# Mutating a nanobody against a KOW domain protein

The surface this nanobody covers, on a KOW domain-containing protein from Ostreococcus mediterraneus, is built from loops, strands and a little helix. It mixes basic side chains with valines, prolines and aromatic rings.

The target sequence is: MGLLRNRKKSATKNETSIKHTSHMVGTIMRTPSALNGCAKSKYEVLHVHDGMARVRPLGMDQELHISVDKLLTVVPAIGGRVRVLKGRCAGSIGKVVELDVRTQKLRVSLENGQDTQESEEKFTFHEVSKLFENSSTD

The starting nanobody is: EVKLVESGGGLVQPGGSLRLSCAASGSGSGFIDTGWYRQTPGKQRDLVADINYPGLIYYGDSVKGRFTISRDNTKNTVYLQMNSLKPEDTAVYYCYGEIYDDVDYWGQGTQVTVSS

Every structure here, and every rise or fall in binding, is a computed estimate rather than a measurement. Numbering is sequential along each chain, following no antibody scheme. Each mutant is made from and compared with the baseline, the best design so far, which stays until a mutant surpasses it.

1. What happens when the binder changes asparagine 52 to phenylalanine, tyrosine 58 to asparagine and aspartate 101 to tryptophan? Predicted binding is reduced. In the baseline, Asp101 of CDR3 forms salt bridges with target Lys42 and Lys130, which tryptophan cannot do. That is a plausible cause, but the mutations come together and the mutant cannot be placed reliably.

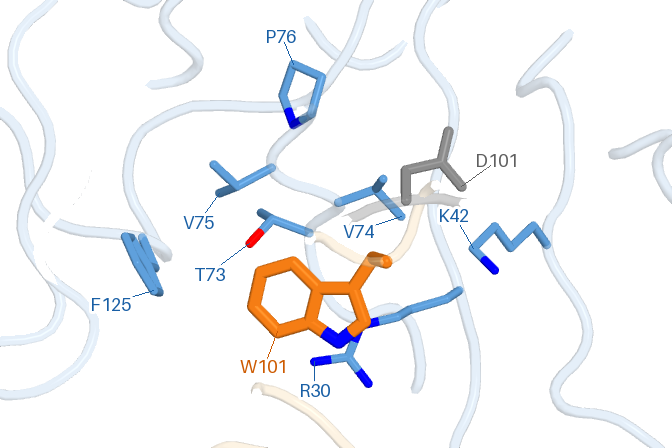
Aspartate 101 to tryptophan near target Lys42 and Val75, with the old side chain gray, the new one orange and target residues blue. Each close-up shows one of several predicted models, with close polar atoms joined by dashes; the discussion ignores those that don't recur across predictions.

2. How do isoleucine 32 to leucine and aspartate 33 to tryptophan fare in CDR1? The pair is inferior by the score. Binder Ile32 rests against target Val75 and Phe125, while binder Asp33 pairs with target Arg30. With the new arrangement uncertain, neither mutation can be blamed alone.

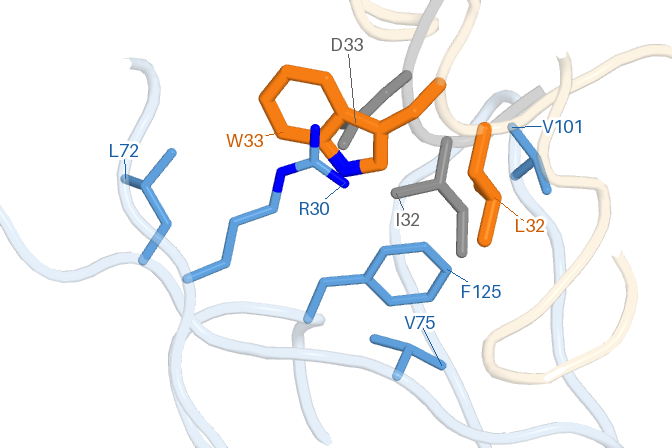
Isoleucine 32 to leucine and aspartate 33 to tryptophan, with target Arg30, Val75 and Phe125.

3. What if isoleucine 32 to leucine comes with tyrosine 53 to valine? The predicted loss is large. Tyr53 of CDR2 lies against target Arg30, Phe125 and His126 and hydrogen-bonds to target Thr73. Valine probably lacks the reach to replace it, although no dependable model of the complex emerges.

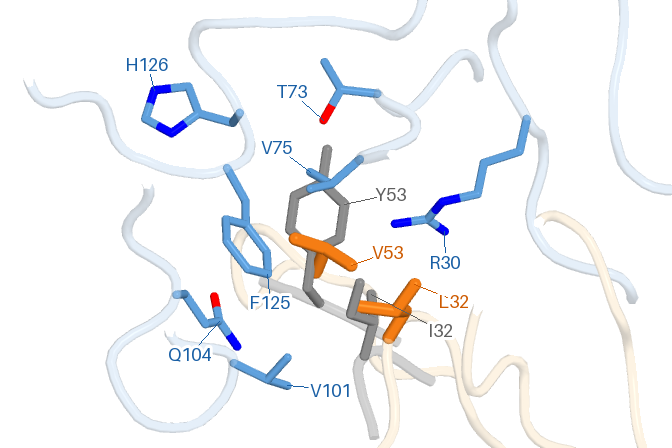
Tyrosine 53 to valine and isoleucine 32 to leucine, with target Thr73, Phe125 and His126.

4. What comes of aspartate 33 to tryptophan, tyrosine 58 to valine and tyrosine 100 to alanine? Predicted binding is improved, and all three enter the baseline. Binder Trp33 trades a salt bridge for packing against target Arg30 and Pro32, while binder Glu98 takes over pairing with that arginine. Binder Val58 also meets the proline, and binder Ala100 keeps only target Ala77. Covering the proline with nonpolar groups may help, but contacts shift elsewhere too, and no mutation is isolated.

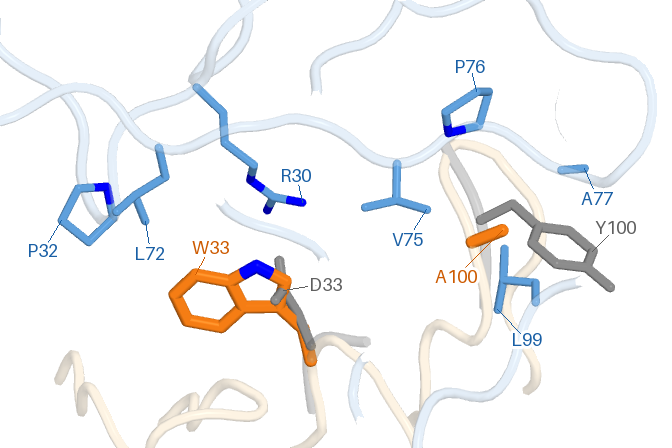
Tyrosine 100 to alanine and aspartate 33 to tryptophan, with target Arg30, Pro32 and Ala77.

5. Where do serine 29 to tyrosine and valine 58 to phenylalanine lead? They give a poorer predicted binder. Binder Phe58 adds contact with target Leu72, but binder residue 29 loses its packing against target Asp100 and its backbone hydrogen bond to target Arg102. Tyrosine may be too bulky to sit close to that loop.

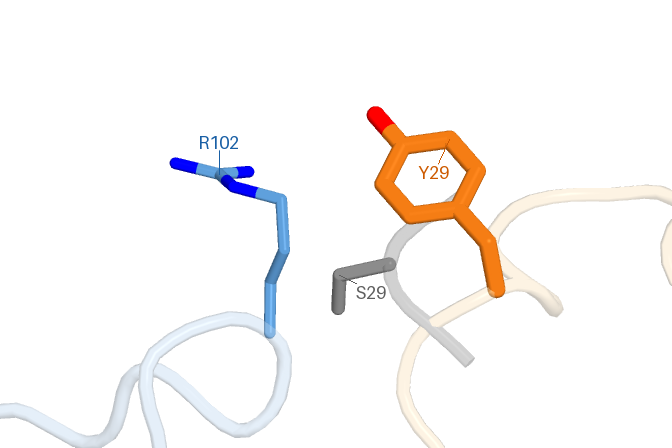
Serine 29 to tyrosine near target Arg102, with the old binder laid onto the new pose.

6. And isoleucine 32 to leucine with aspartate 50 to serine? This is a predicted gain, and both are carried forward. Binder Leu32 keeps target Val101 and Phe125 but lets go of Val75, while binder residue 50 has no lasting target contact in either form. These contacts do not explain the gain.

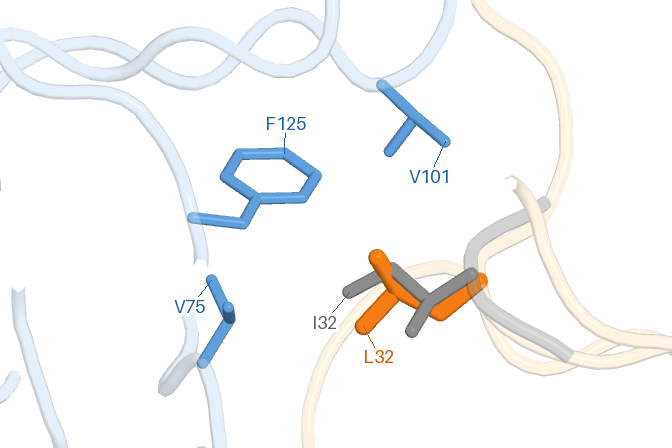
Isoleucine 32 to leucine, with target Val75, Val101 and Phe125.

7. What follows from tyrosine 53 to isoleucine, alanine 100 to serine and aspartate 102 to glutamate? The mutant is expected to be a much weaker binder. Beforehand, binder Tyr53 touches target Gln104 and Phe125, binder Ala100 meets target Ala77, and binder Asp102 pairs with target Lys42 and Lys130. Losing the ring may matter, but the new contacts cannot be read with confidence.

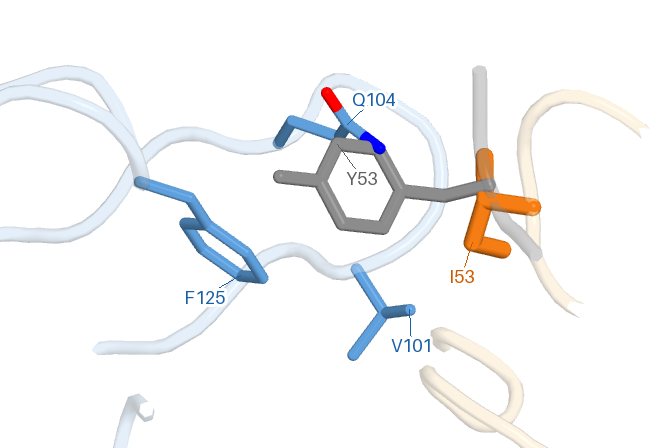
Tyrosine 53 to isoleucine, with target Gln104 and Phe125.

8. What does proline 54 to aspartate do alone? It is superior by the score and joins the baseline. The proline only grazes target Gln104, whereas the aspartate hydrogen-bonds to target His126. A carboxylate suits histidine, which likely contributes. CDR1 also adjusts, bringing Ser29 against target Val101 and Leu32 onto target Val75.

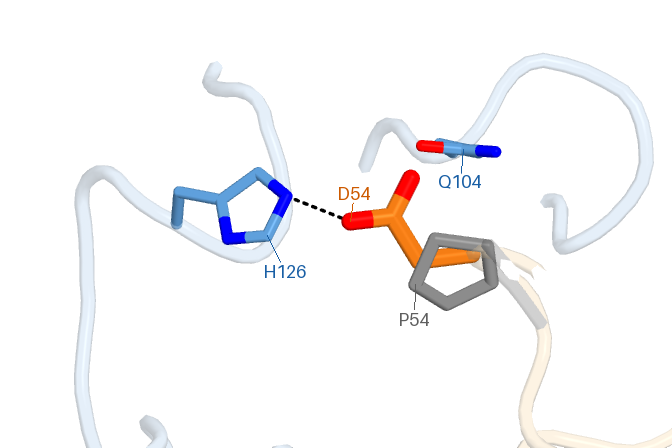
Proline 54 to aspartate, with target Gln104 and His126.

9. How about aspartate 54 to alanine with valine 58 to tyrosine? The result is a predicted loss. Binder Tyr58 gains a hydrogen bond to target Ser33, but binder Ala54 cannot bond to target His126, and binder Tyr53 leaves that histidine too. The new bond apparently does not compensate.

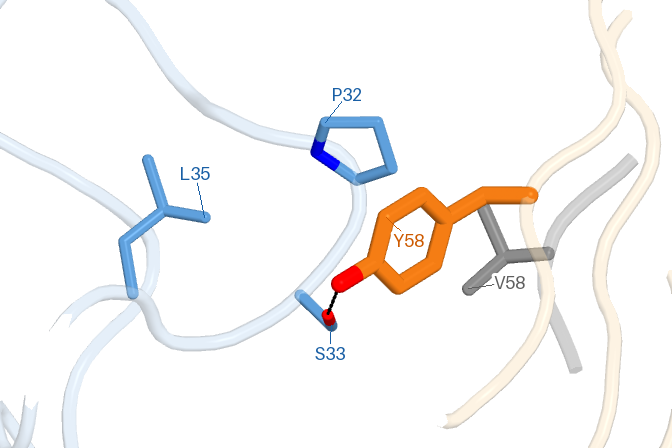
Valine 58 to tyrosine, with target Pro32 and Ser33.

10. What is the effect of aspartate 101 to leucine? Predicted binding is sharply reduced. The aspartate pairs with target Lys42 and Lys130, and its backbone bonds to that of target Val75. The mutant has no trustworthy placement, but since leucine is similar in shape, the missing charge is the likely cause.

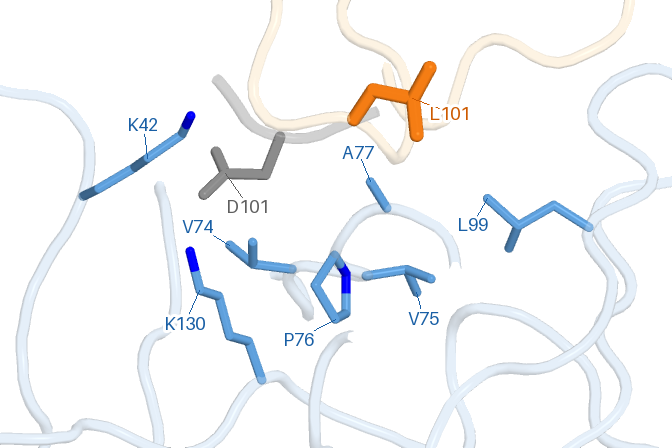
Aspartate 101 to leucine, with target Lys42, Val75 and Lys130.

11. What about serine 29 to alanine with aspartate 101 to glycine? This mutant is far inferior by the score. How it sits is unclear, but it again lacks a carboxylate facing the target lysines, and it also drops the serine hydroxyl beside target Val101. The lost charge could well be enough.

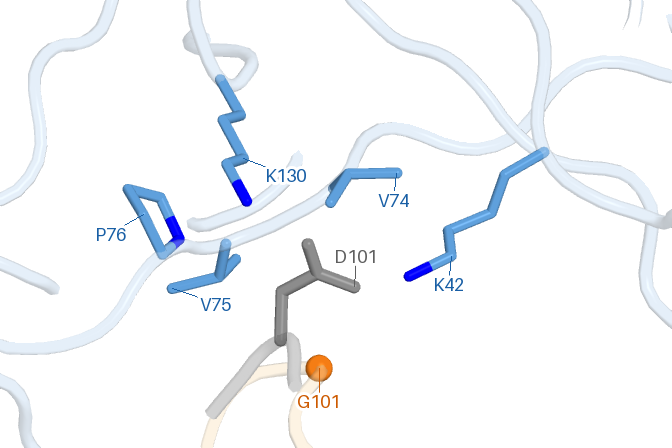
Aspartate 101 to glycine, laid onto the earlier pose, with target Lys42 and Lys130.

12. How does the binder respond to leucine 56 to threonine? It is expected to bind more weakly. The leucine leans on target Pro32, whereas the shorter, more polar threonine finds no stable partner. The bond from binder Asp54 to target His126 also disappears, suggesting that the leucine helps seat CDR2.

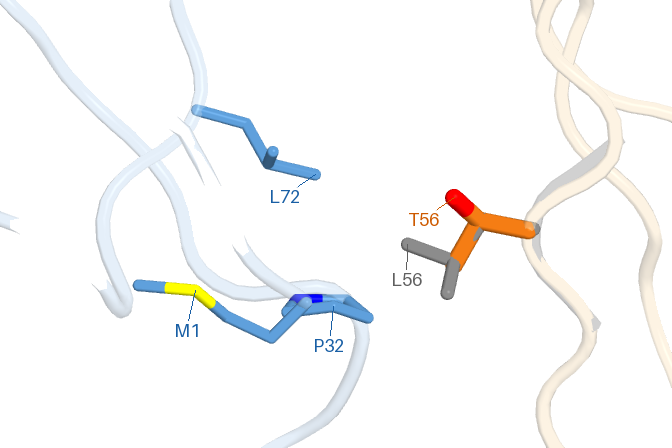
Leucine 56 to threonine, with target Pro32 and Leu72.

13. What do glycine 30 to phenylalanine, leucine 32 to isoleucine and tyrosine 53 to aspartate produce together? They make a far poorer predicted binder. Binder Tyr53 spans target Gln104, Phe125 and His126, a surface that a short, charged side chain probably covers badly. The bound geometry is uncertain, and the other mutations may contribute.

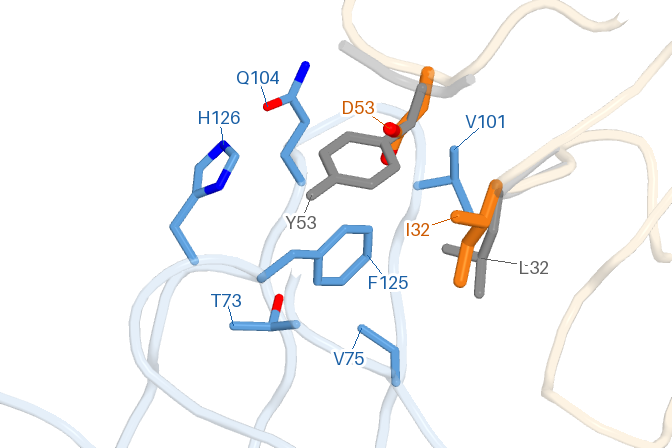
Tyrosine 53 to aspartate and leucine 32 to isoleucine, laid onto the earlier pose, with target Val75, Gln104 and Phe125.

14. Where does glutamate 98 to tryptophan leave the design? It suffers a large predicted loss. The glutamate forms a salt bridge with target Arg30, and the mutant yields no convincing complex. Either the lost charge or the added bulk could be responsible.

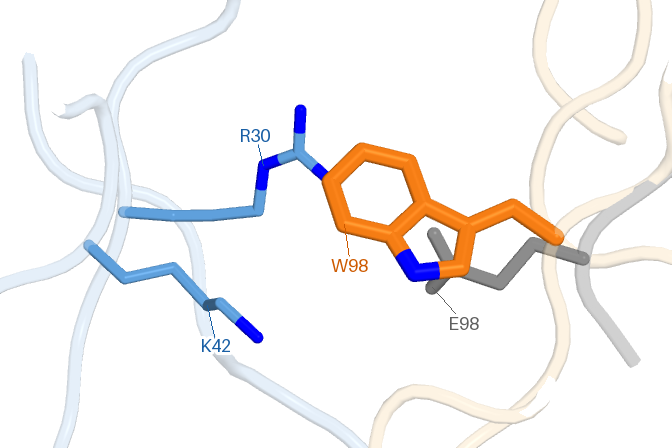
Glutamate 98 to tryptophan, laid onto the earlier pose, with target Arg30 and Lys42.

15. What happens with serine 29 to tryptophan and tyrosine 53 to histidine? Predicted binding is greatly reduced. Binder His53 hydrogen-bonds to target Gln104 and keeps target Phe125, but no longer covers target His126. Binder Trp29 gives up target Asp100 and Val101 and merely brushes Arg102. Either site could account for the decline.

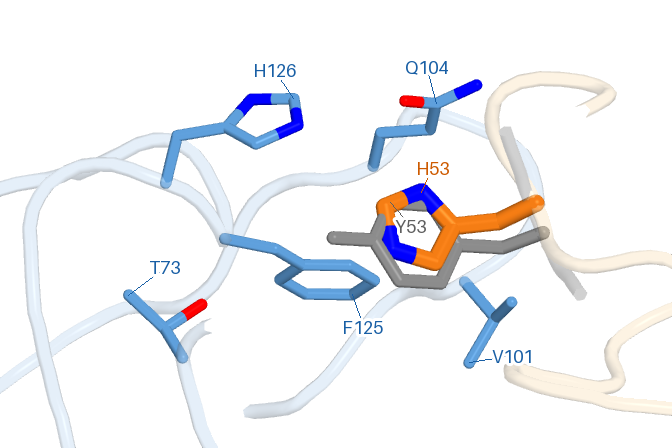
Tyrosine 53 to histidine, with target Gln104, Phe125 and His126.

16. And leucine 56 to proline? By the score, it is markedly inferior. Like threonine, proline loses the contact with target Pro32, and binder Ser29 also comes away from target Val101. Proline's constrained backbone may distort CDR2, which could explain the heavier penalty.

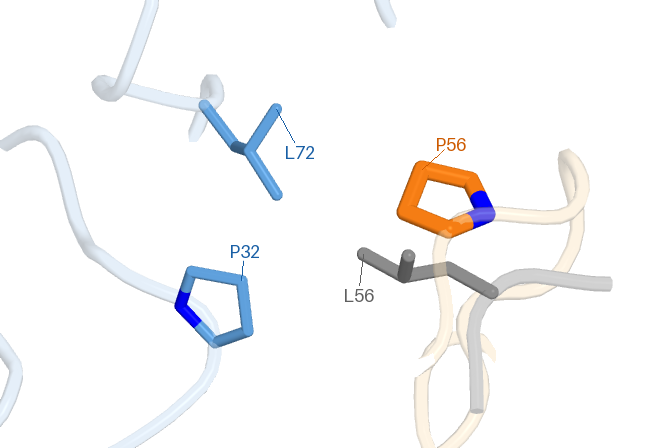
Leucine 56 to proline, with target Pro32 and Leu72.

17. How do serine 29 to arginine and aspartate 54 to threonine compare with the baseline? A weaker binder is expected. Binder Arg29 holds target Val101 only through the backbone, without the serine's packing, and binder Thr54 loses the hydrogen bond to target His126. Polarity alone may not suffice at position 54.

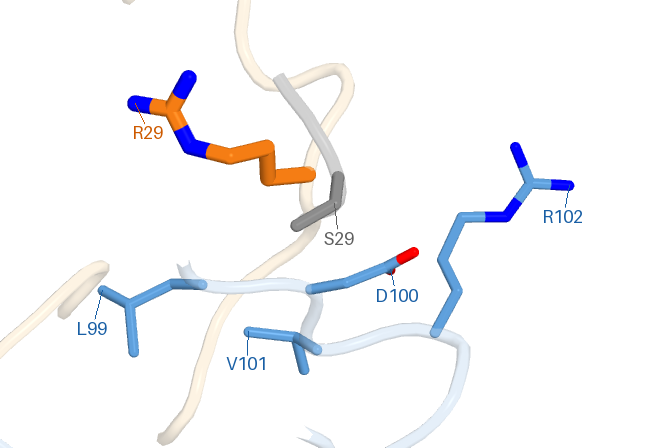
Serine 29 to arginine, with target Asp100, Val101 and Arg102.

18. What results from phenylalanine 31 to isoleucine and aspartate 54 to leucine? The predicted loss is steep. Binder residue 31 only skims target Val101 either way, while binder Leu54 cannot hydrogen-bond to target His126. That points toward position 54, though the mutations are not separated and CDR1 contacts also shift.

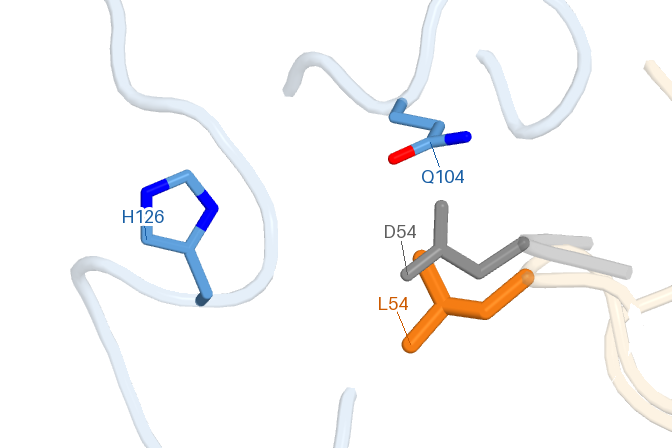
Aspartate 54 to leucine, with target Gln104 and His126.

The best design overall is mutant 8, a far better predicted binder than the start, with a confidently modelled interface. It carries Leu32, Trp33, Ser50, Asp54, Val58 and Ala100.

Its sequence is: EVKLVESGGGLVQPGGSLRLSCAASGSGSGFLWTGWYRQTPGKQRDLVASINYDGLIVYGDSVKGRFTISRDNTKNTVYLQMNSLKPEDTAVYYCYGEIADDVDYWGQGTQVTVSS

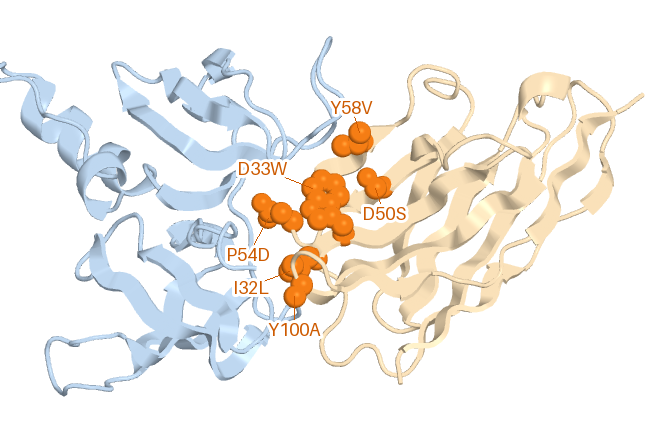
The whole final complex, with the target pale blue, the binder pale orange and side chains that differ from the start as orange spheres.

What, then, does this target want from a binder? The predictions favor acidic CDR3 side chains facing its basic ones: binder Glu98 for target Arg30, and binder Asp101 and Asp102 for target Lys42 and Lys130. They also favor aspartate at binder position 54, beside target His126. Single mutations support the choices at 54, 98 and 101.

Around these polar anchors, the predictions favor nonpolar cover. Binder Trp33, Leu56 and Val58 gather on target Pro32, with the most direct evidence for the leucine, while binder Leu32 and Tyr53 share target Phe125. Small residues appear to suffice where binder Ser29 meets target Val101 and binder Ala100 meets target Ala77.

They disfavor removing the charge at binder positions 98 or 101, and putting threonine or proline at 56. Replacing the binder's Tyr53 or Asp54, or enlarging its Ser29, also accompanies a predicted loss every time, though always alongside other mutations.